# Substitutions in a minibinder against a Pseudomonas RES domain protein

The target was a RES domain-containing protein from an unclassified Pseudomonas.

Target sequence: MLAWRICKQSAIDDLSGQGAAAFGGRWNHPDHAALYLSLSAAGCALDRLILGAGTPCPGTCLVQLQLPDDPQLYRTPTLDELPPGWDALPADRASMDWGSDWLGRNDQLGLIVPSATITHTRNLLLNPRHAAVAQIRVMAISTFNCA

Starting design: MSKEEFDEWLLELLVEYMKGIGKKDPEELKKIIKKLSERADKMEDSPERQMLIELIKKVESSQ

The predicted pose of the binder on its target:
Amino acid sequence: MLAWRICKQSAIDDLSGQGAAAFGGRWNHPDHAALYLSLSAAGCALDRLILGAGTPCPGTCLVQLQLPDDPQLYRTPTLDELPPGWDALPADRASMDWGSDWLGRNDQLGLIVPSATITHTRNLLLNPRHAAVAQIRVMAISTFNCA
Amino acid sequence: MSKEEFDEWLLELLVEYMKGIGKKDPEELKKIIKKLSERADKMEDSPERQMLIELIKKVESSQ
Repeated sequence: MLAWRICKQSAIDDLSGQGAAAFGGRWNHPDHAALYLSLSAAGCALDRLILGAGTPCPGTCLVQLQLPDDPQLYRTPTLDELPPGWDALPADRASMDWGSDWLGRNDQLGLIVPSATITHTRNLLLNPRHAAVAQIRVMAISTFNCA
Repeated sequence: MSKEEFDEWLLELLVEYMKGIGKKDPEELKKIIKKLSERADKMEDSPERQMLIELIKKVESSQ
């Protein structure tokens, strides 16, 4: 299964999720390591553009990752299973609490969730503590040519 | 167009759009929005088409 992230060139091999642990994210509180992926390369750019991240800085890369195919490694909650307010802009406690609980259980490698910004796109929250992280490989790297 | 070709096409336009914002070039931004709209008009009803429609709305409302 393929997934994508946008990160600095220095972070290409870093699957630790420490950036999200430092600042939190939509699906995690601070002190919970998590890695945020998209299920499409365009989806990475869409989330960055819509959330107001602006033009990618020099040294920013689009990274293609190969994830294990075993469907038991992933959970895909329905919209009804998600907490009310999971799609708040900016993110708030509803999704952060729910995602942190999922990370703490460590039952799956990945959580496939809808995008809060574009309803027909999906993102993947990766739990860096799951043993199957060792199966992930970097497949392709593309640099952004930004001013 | 395959899903891979669609994703590559869309990614290229999004990168150009982000560059156009950085240059503050409204004519380049209009060209890109037009390309997105023209593609959406030709597509069958699909999750990909709905995604383009939502993207166009968000981009136009932010301008």

All structures and outcomes here came from comparing computed models of the complex, and none was measured.

## The Thr119 loop and the Ala42 patch

The first mutant was E54R. Glu54, in the binder's third helix, lay against the target's Thr119 and hydrogen-bonded to it, backbone included. Modelled with the target, this variant was seemingly a weaker binder than the starting design. It could not be placed reliably, perhaps because arginine cannot accept the hydrogen bonds that a carboxylate can.

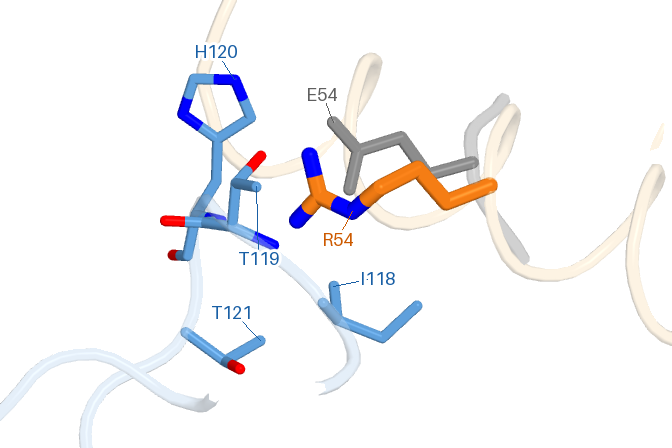
E54R laid onto the earlier design's pose near target residues Ile118 to Thr121, with the old side chain gray, the new one orange and the target's residues blue. These views use one predicted model apiece and draw its polar contacts as dashes; the text goes by what most predictions agree on, which may be fewer bonds.

L11H changed a leucine in the binder's first helix that rested on the target's Ala41 and Ala42. Predicted binding got worse, and no convincing pose emerged. Alanine side chains offer only methyl groups, probably poor company for a polar imidazole.

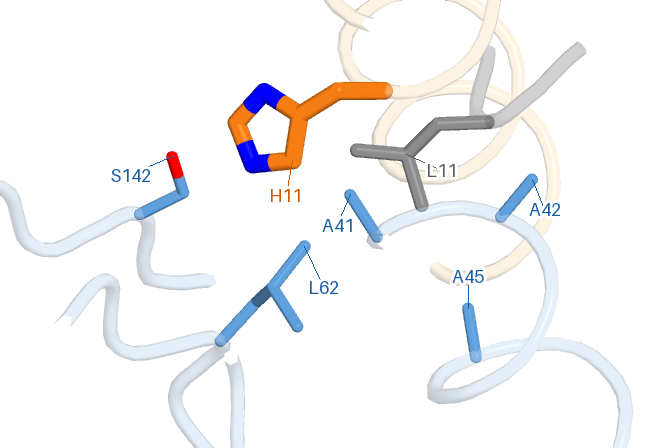
L11H with the target's Ala41, Ala42, Ala45, Leu62 and Ser142.

Q50K and E54N came together in helix 3, where Gln50 grazed the target's His120 and Glu54 held Thr119. The calculations indicated that the pair disfavored complex formation. The binder's position became uncertain. Asparagine may be too short to replace the glutamate, but its effect could not be separated from the lysine's.

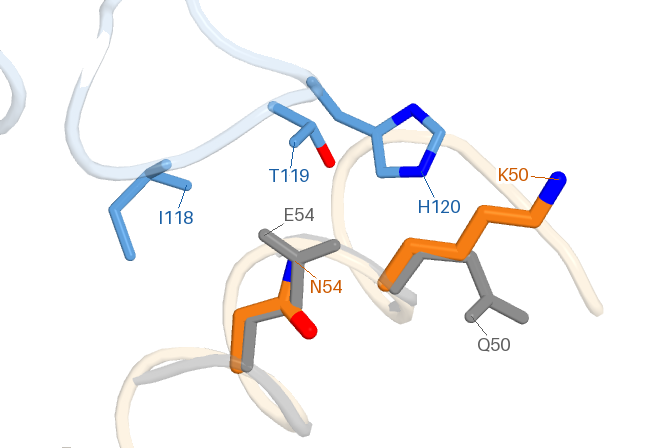
Q50K and E54N laid onto the earlier design's pose, by the target's Ile118, Thr119 and His120.

## Helix 1, from Leu49 to Ser40

The next mutant combined Y17F and M18Y. The binder's Tyr17 leaned on the target's Leu49, while Met18 touched Pro56 and made a backbone hydrogen bond to Thr55. In the model, this mutant bound about as well as before, and it was not kept. Phe17 still met Leu49, suggesting that the ring mattered more than the hydroxyl. Tyr18 lay against Leu49 and Phe144 and bonded to the Leu49 backbone, but the binder's Leu11 lost Ala42, so gains and losses may have cancelled.

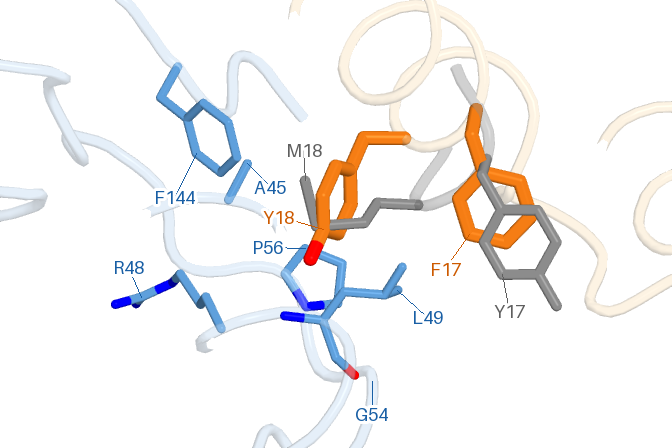
Y17F and M18Y among target residues including Leu49, Pro56 and Phe144.

D7Y replaced an aspartate early in helix 1 that only brushed the target's Ser40 and Ala42. The modelled variant appeared to be a weaker binder and had no dependable pose. Bulk was one possible reason, and loss of the carboxylate another.

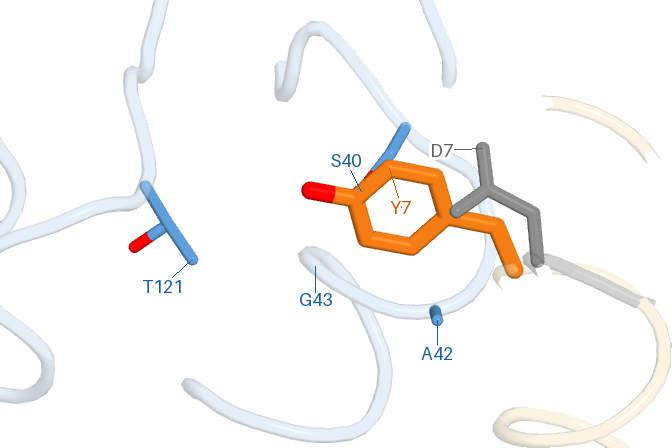
D7Y laid onto the earlier design's pose, near the target's Ser40, Ala42, Gly43 and Thr121.

D7S put a small polar residue at the same lightly touching position. Here too, computed binding worsened and the placement was unreliable. Since large and small replacements fared alike, the aspartate itself probably mattered more than its sparse contacts suggested.

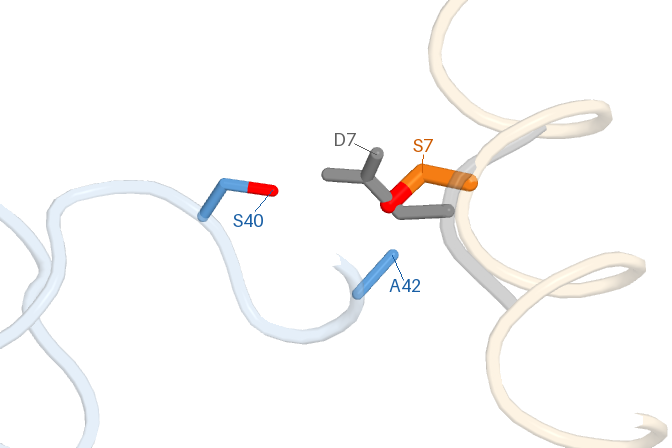
D7S beside the target's Ser40 and Ala42.

Y17H was paired with K58R. The binder's Tyr17 touched the target's Leu49, and Lys58 in helix 3 lay along Ile50 and Ile118 and bonded to the Thr117 backbone. The calculations found the pair roughly neutral, and it was set aside. The pose changed, however: His17 now met the target's Ala42, and Arg58 had no lasting partner. The tie therefore said little about how either residue would suit the original site.

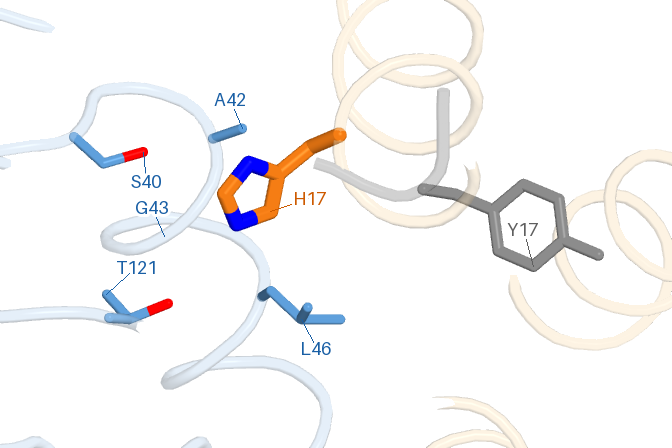
Y17H, with the old binder laid onto the new pose, near the target's Ser40, Ala42, Gly43, Leu46 and Thr121.

## In and around the contact faces of helices 1 and 3

G20A added a methyl group late in helix 1, where the glycine made no sustained contact with the target. The binder was predicted to bind far more avidly, and this mutant became the working design. Ala20 made no sustained contact either, but the binder's Asp7 settled against the target's Ser40 and Ala41 and hydrogen-bonded to the Ala42 backbone. Alanine favors a helix much more than glycine does, so a steadier helix 1 may have seated its other end better.

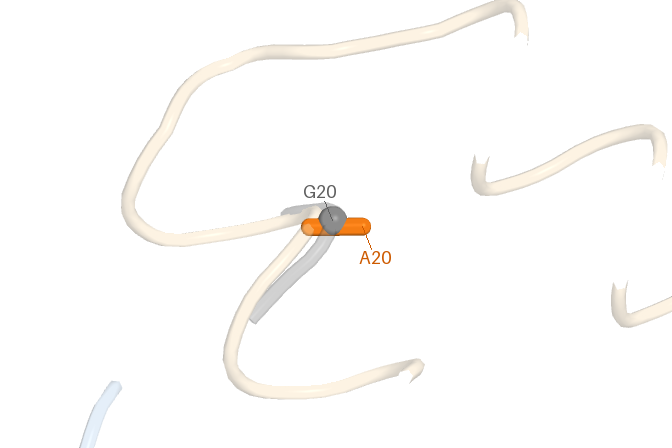
G20A, with no target residue close enough to be drawn.

L14I and V15Y altered the middle of helix 1, where Leu14 covered the target's Ala42, Ala45 and Leu46, and Val15 touched Phe144. As modelled, the variant was seemingly weaker than the working design. Ile14 added the target's Leu49 to its contacts, and Tyr15 reached beyond Phe144 to Asn145, bonding to its backbone. Meanwhile, the binder's Asp7 lost Ser40 and Gln50 lost a hydrogen bond to His120. The local gains may have come at the cost of the fit elsewhere.

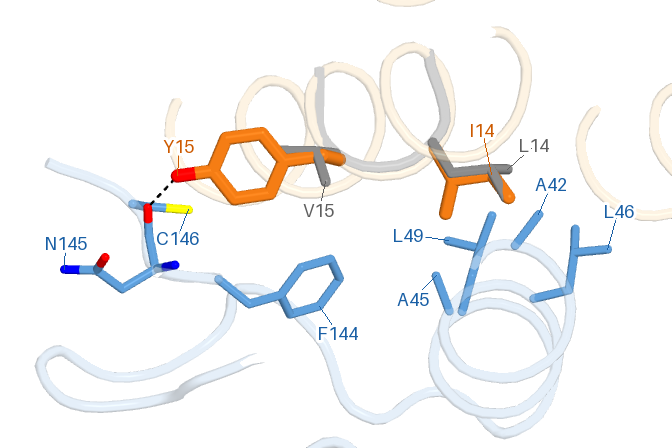
L14I and V15Y with target residues including Ala42, Leu46, Leu49, Phe144 and Asn145.

Q63L changed the binder's last residue, which had no persistent contact with the target. Predicted binding got far worse. Leu63 also stayed clear. The binder's Met18 gained the target's Cys146 but lost its bond to Thr55, Gln50 lost its bond to His120, and Glu54 no longer nestled against Thr119. The contacts did not explain how the terminus caused this.

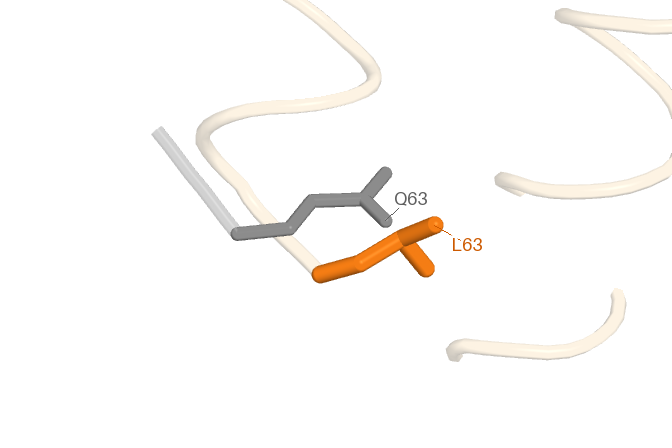
Q63L, with the old binder laid onto the new pose and no target residue near enough to draw.

E54T shortened the glutamate that lay against the target's Ile118 and Thr119 and hydrogen-bonded to the latter. The calculations indicated that it disfavored the complex. Thr54 sat instead on the target's Leu46 and Ile50. The binder's Leu14, Met18 and Gln50 picked up contacts, but Asp7 lost Ser40 and its bonds to the Ala41 and Ala42 backbone. Threonine probably could not span the gap to Thr119, letting the binder shift.

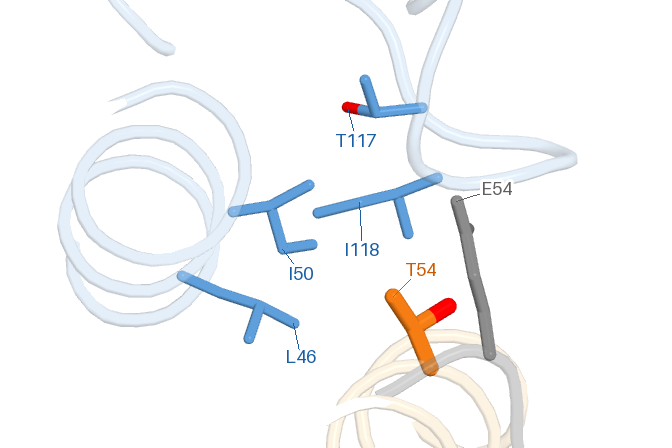
E54T, with the old binder laid onto the new pose, by the target's Leu46, Ile50, Thr117 and Ile118.

V15Y returned, this time with K58L. In the working design, Val15 touched the target's Phe144 and Lys58 touched Ile50. The binder was expected to bind more avidly with this pair, and both substitutions were carried forward. Tyr15 kept Phe144 and bonded to the target's Thr143 backbone, while Leu58 met Leu49, a natural hydrophobic partner. The binder's Met18 traded its bond to Thr55 for contact with Asn145 and Cys146, Gln50 moved from His120 to Thr119, and Met51 lost Ile118. Better nonpolar contact may have outweighed the losses, though neither substitution could be credited alone.

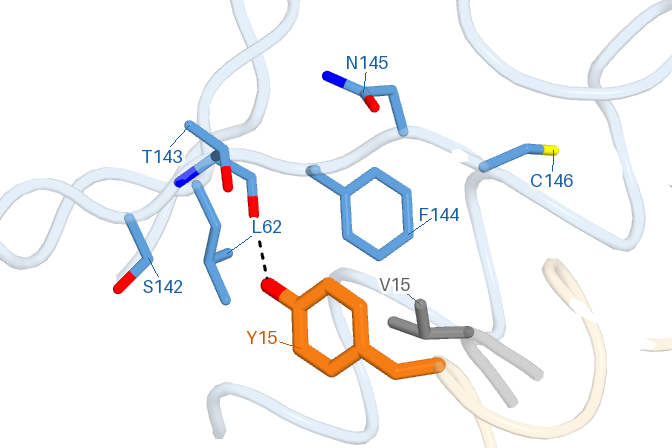
V15Y beside the target's Leu62 and the stretch from Ser142 to Cys146.

## Around Thr121 and Leu46

M51F and L55I changed helix 3, where Met51 rested on the target's Thr121 and Leu55 on Leu46. The modelled variant looked a far weaker binder, with no trustworthy pose. A rigid ring and a β-branched side chain both preserved hydrophobicity, which pointed to shape as the likely trouble.

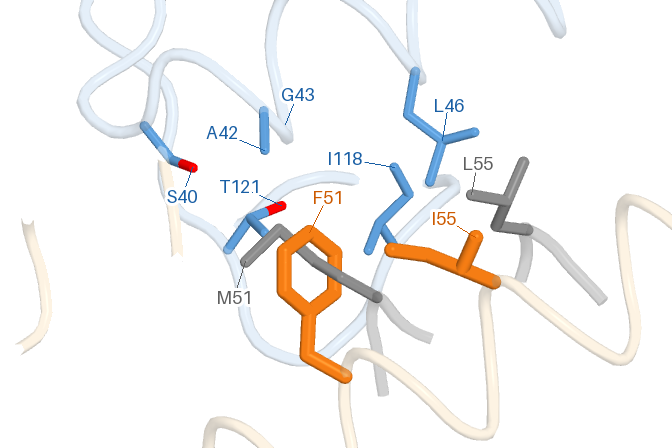
M51F and L55I near target residues including Ala42, Leu46, Ile118 and Thr121.

M51I changed only the methionine that touched the target's Thr121. Computed binding again became much worse. Ile51 still reached Thr121, and the binder's Leu14 gained Leu49, but Asp7 lost Ser40 and Gln50 lost Thr119. A flexible, unbranched chain seemed to suit this spot better than a stiffer one.

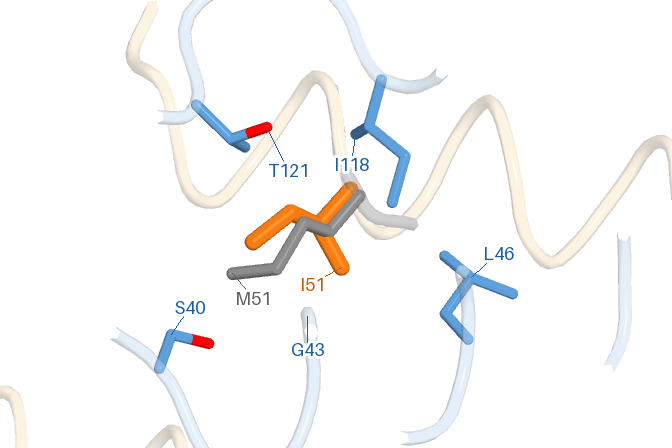
M51I with the target's Ser40, Gly43, Leu46, Ile118 and Thr121.

## The start and middle of helix 1

K3R exchanged one basic residue for another near the binder's N terminus, where the lysine had no regular target partner. The calculations indicated that it disfavored complex formation. Arg3 found no partner either, leaving the result unexplained by contacts.

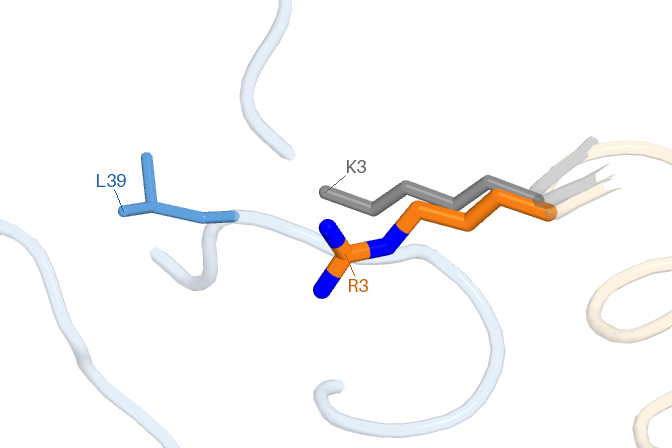
K3R near the target's Leu39.

L14I was then tried alone, on a leucine that now touched the target's Ala42 and Leu46. The binder was predicted to hold the target more tightly, and this became the working design. Ile14 kept those contacts and added Ala45, perhaps filling the shallow nonpolar surface more closely. The earlier L14I and V15Y mutant had lost ground with Lys58 still present, so the benefit probably depended on the surrounding residues.

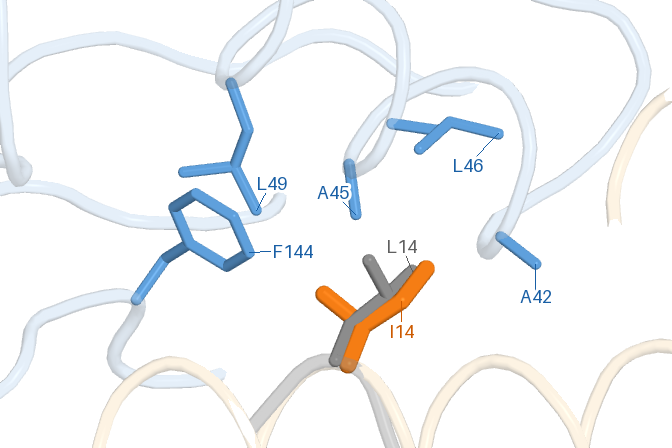
L14I against the target's Ala42, Ala45, Leu46, Leu49 and Phe144.

## Helix 3 along Ile118, Leu49 and Leu46

I33K came with E54K. Ile33, in the binder's second helix, had no stable target contact, and Glu54 by now only lay against the target's Ile118. In the model this variant was seemingly no different as a binder, and it was not adopted. Lys33 stayed off the interface, while Lys54 ran along the target's Ile50 and Ile118. The binder's Tyr17 gained the target's Gly54 and Ile21 gained Cys146, but Gln50 lost Thr119 and Met51 lost Thr121. With the glutamate's hydrogen bonds already gone, another long side chain could probably stand in for it.

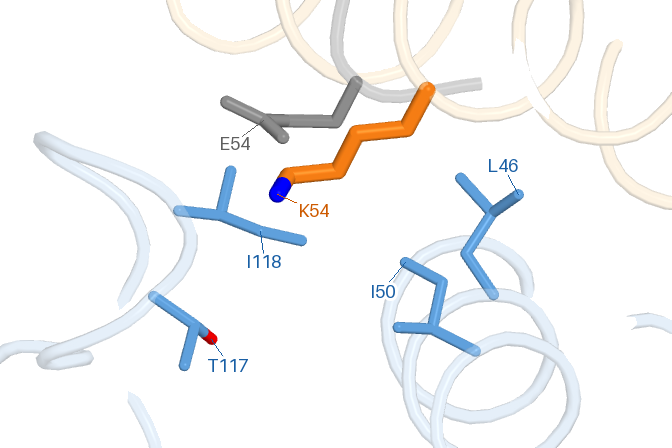
E54K with the target's Leu46, Ile50, Thr117 and Ile118.

M51F was combined with L58V. The binder's Met51 touched the target's Ala42 and Thr121, and Leu58 touched Leu49. Predicted binding fell sharply. Phe51 spread onto the target's Gly43, Leu46 and Ile118 as well, and Val58 left Leu49 for Leu46 and Ile50. The binder's Asp7 lost Ser40 and Ala41, and Glu54 lost Ile118. The ring may have pried helix 1 from its seat, though the shorter valine could have contributed.

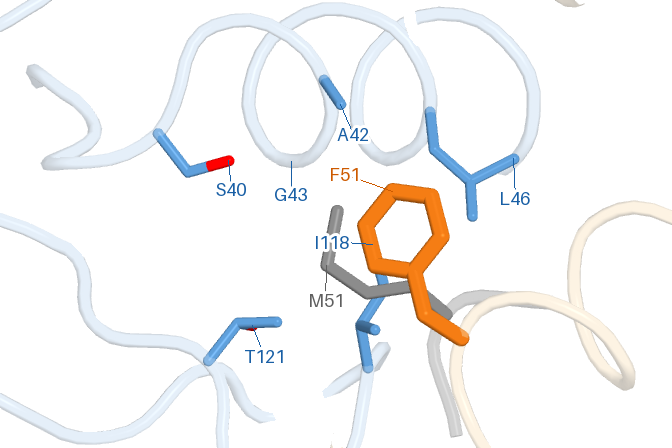
M51F among the target's Ser40, Ala42, Gly43, Leu46, Ile118 and Thr121.

G22Q and L55Q replaced a glycine at the end of helix 1 that skimmed the target's Cys146, and the helix 3 leucine on Leu46. The calculations indicated that the pair strongly disfavored the complex. Gln22 touched the target's Ala147 and bonded to its backbone, Gln55 still met Leu46, and the binder's Glu54 regained a bond to Thr119. However, Tyr17 lost Leu49, Gln50 lost Thr119 and Met51 lost Ala42. An amide against leucine was a plausible cost, as was losing a glycine where the helix ends.

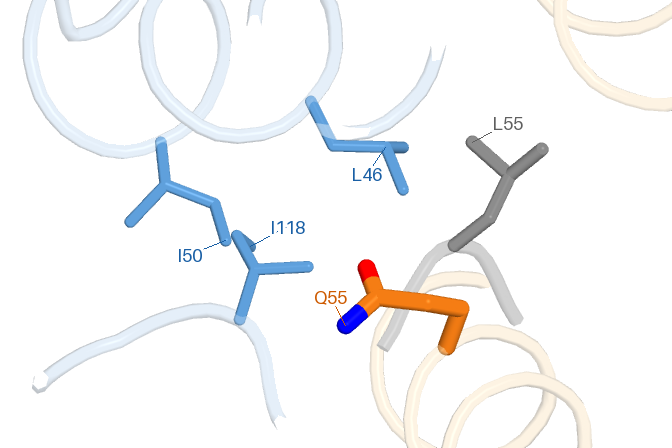
L55Q by the target's Leu46, Ile50 and Ile118.

## What this target wants from a binder

The best design carried L14I, V15Y, G20A and K58L. Its interface was modelled with confidence, and it was predicted to bind far better than the starting design.

Final design: MSKEEFDEWLLELIYEYMKAIGKKDPEELKKIIKKLSERADKMEDSPERQMLIELIKLVESSQ

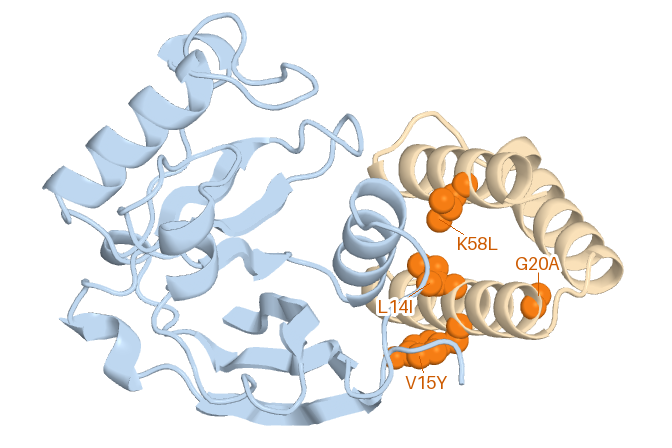
The whole final complex, with the target pale blue, the binder pale orange and the side chains that differ from the start as orange spheres.

The predictions favored a largely nonpolar face against the target's helix from Ala41 to Ile50. The binder's Leu10, Leu11 and Ile14 covered the alanines, Ile14 and Leu55 met Leu46, and Tyr17, Met18 and Leu58 gathered around Leu49. Position 51, between the target's Ala42 and Thr121, did best as a flexible methionine.

At the edges, the models favored aspartate at binder position 7, hydrogen-bonded to the target's Ser40 and the backbone of Ala41 and Ala42. In the company of Leu58, they favored tyrosine at 15, lying on Phe144 and bonded to the Thr143 backbone. The binder's Pro47, Gln50 and Glu54 lined the target's loop from Ile118 to His120. Glutamate was preferred at 54 while it bonded to Thr119, and lysine appeared tolerable once it no longer did. Away from the target, helix-favoring alanine at 20 gave the largest predicted gain.

The predictions argued against replacing Asp7, putting histidine at 11, or using a branched or aromatic side chain at 51. With less certainty, because these came in pairs, they also argued against isoleucine or glutamine at 55. Even the binder's ends were sensitive, as K3R and Q63L showed, and added contacts at a substituted residue often failed to pay when Asp7 lost its seat.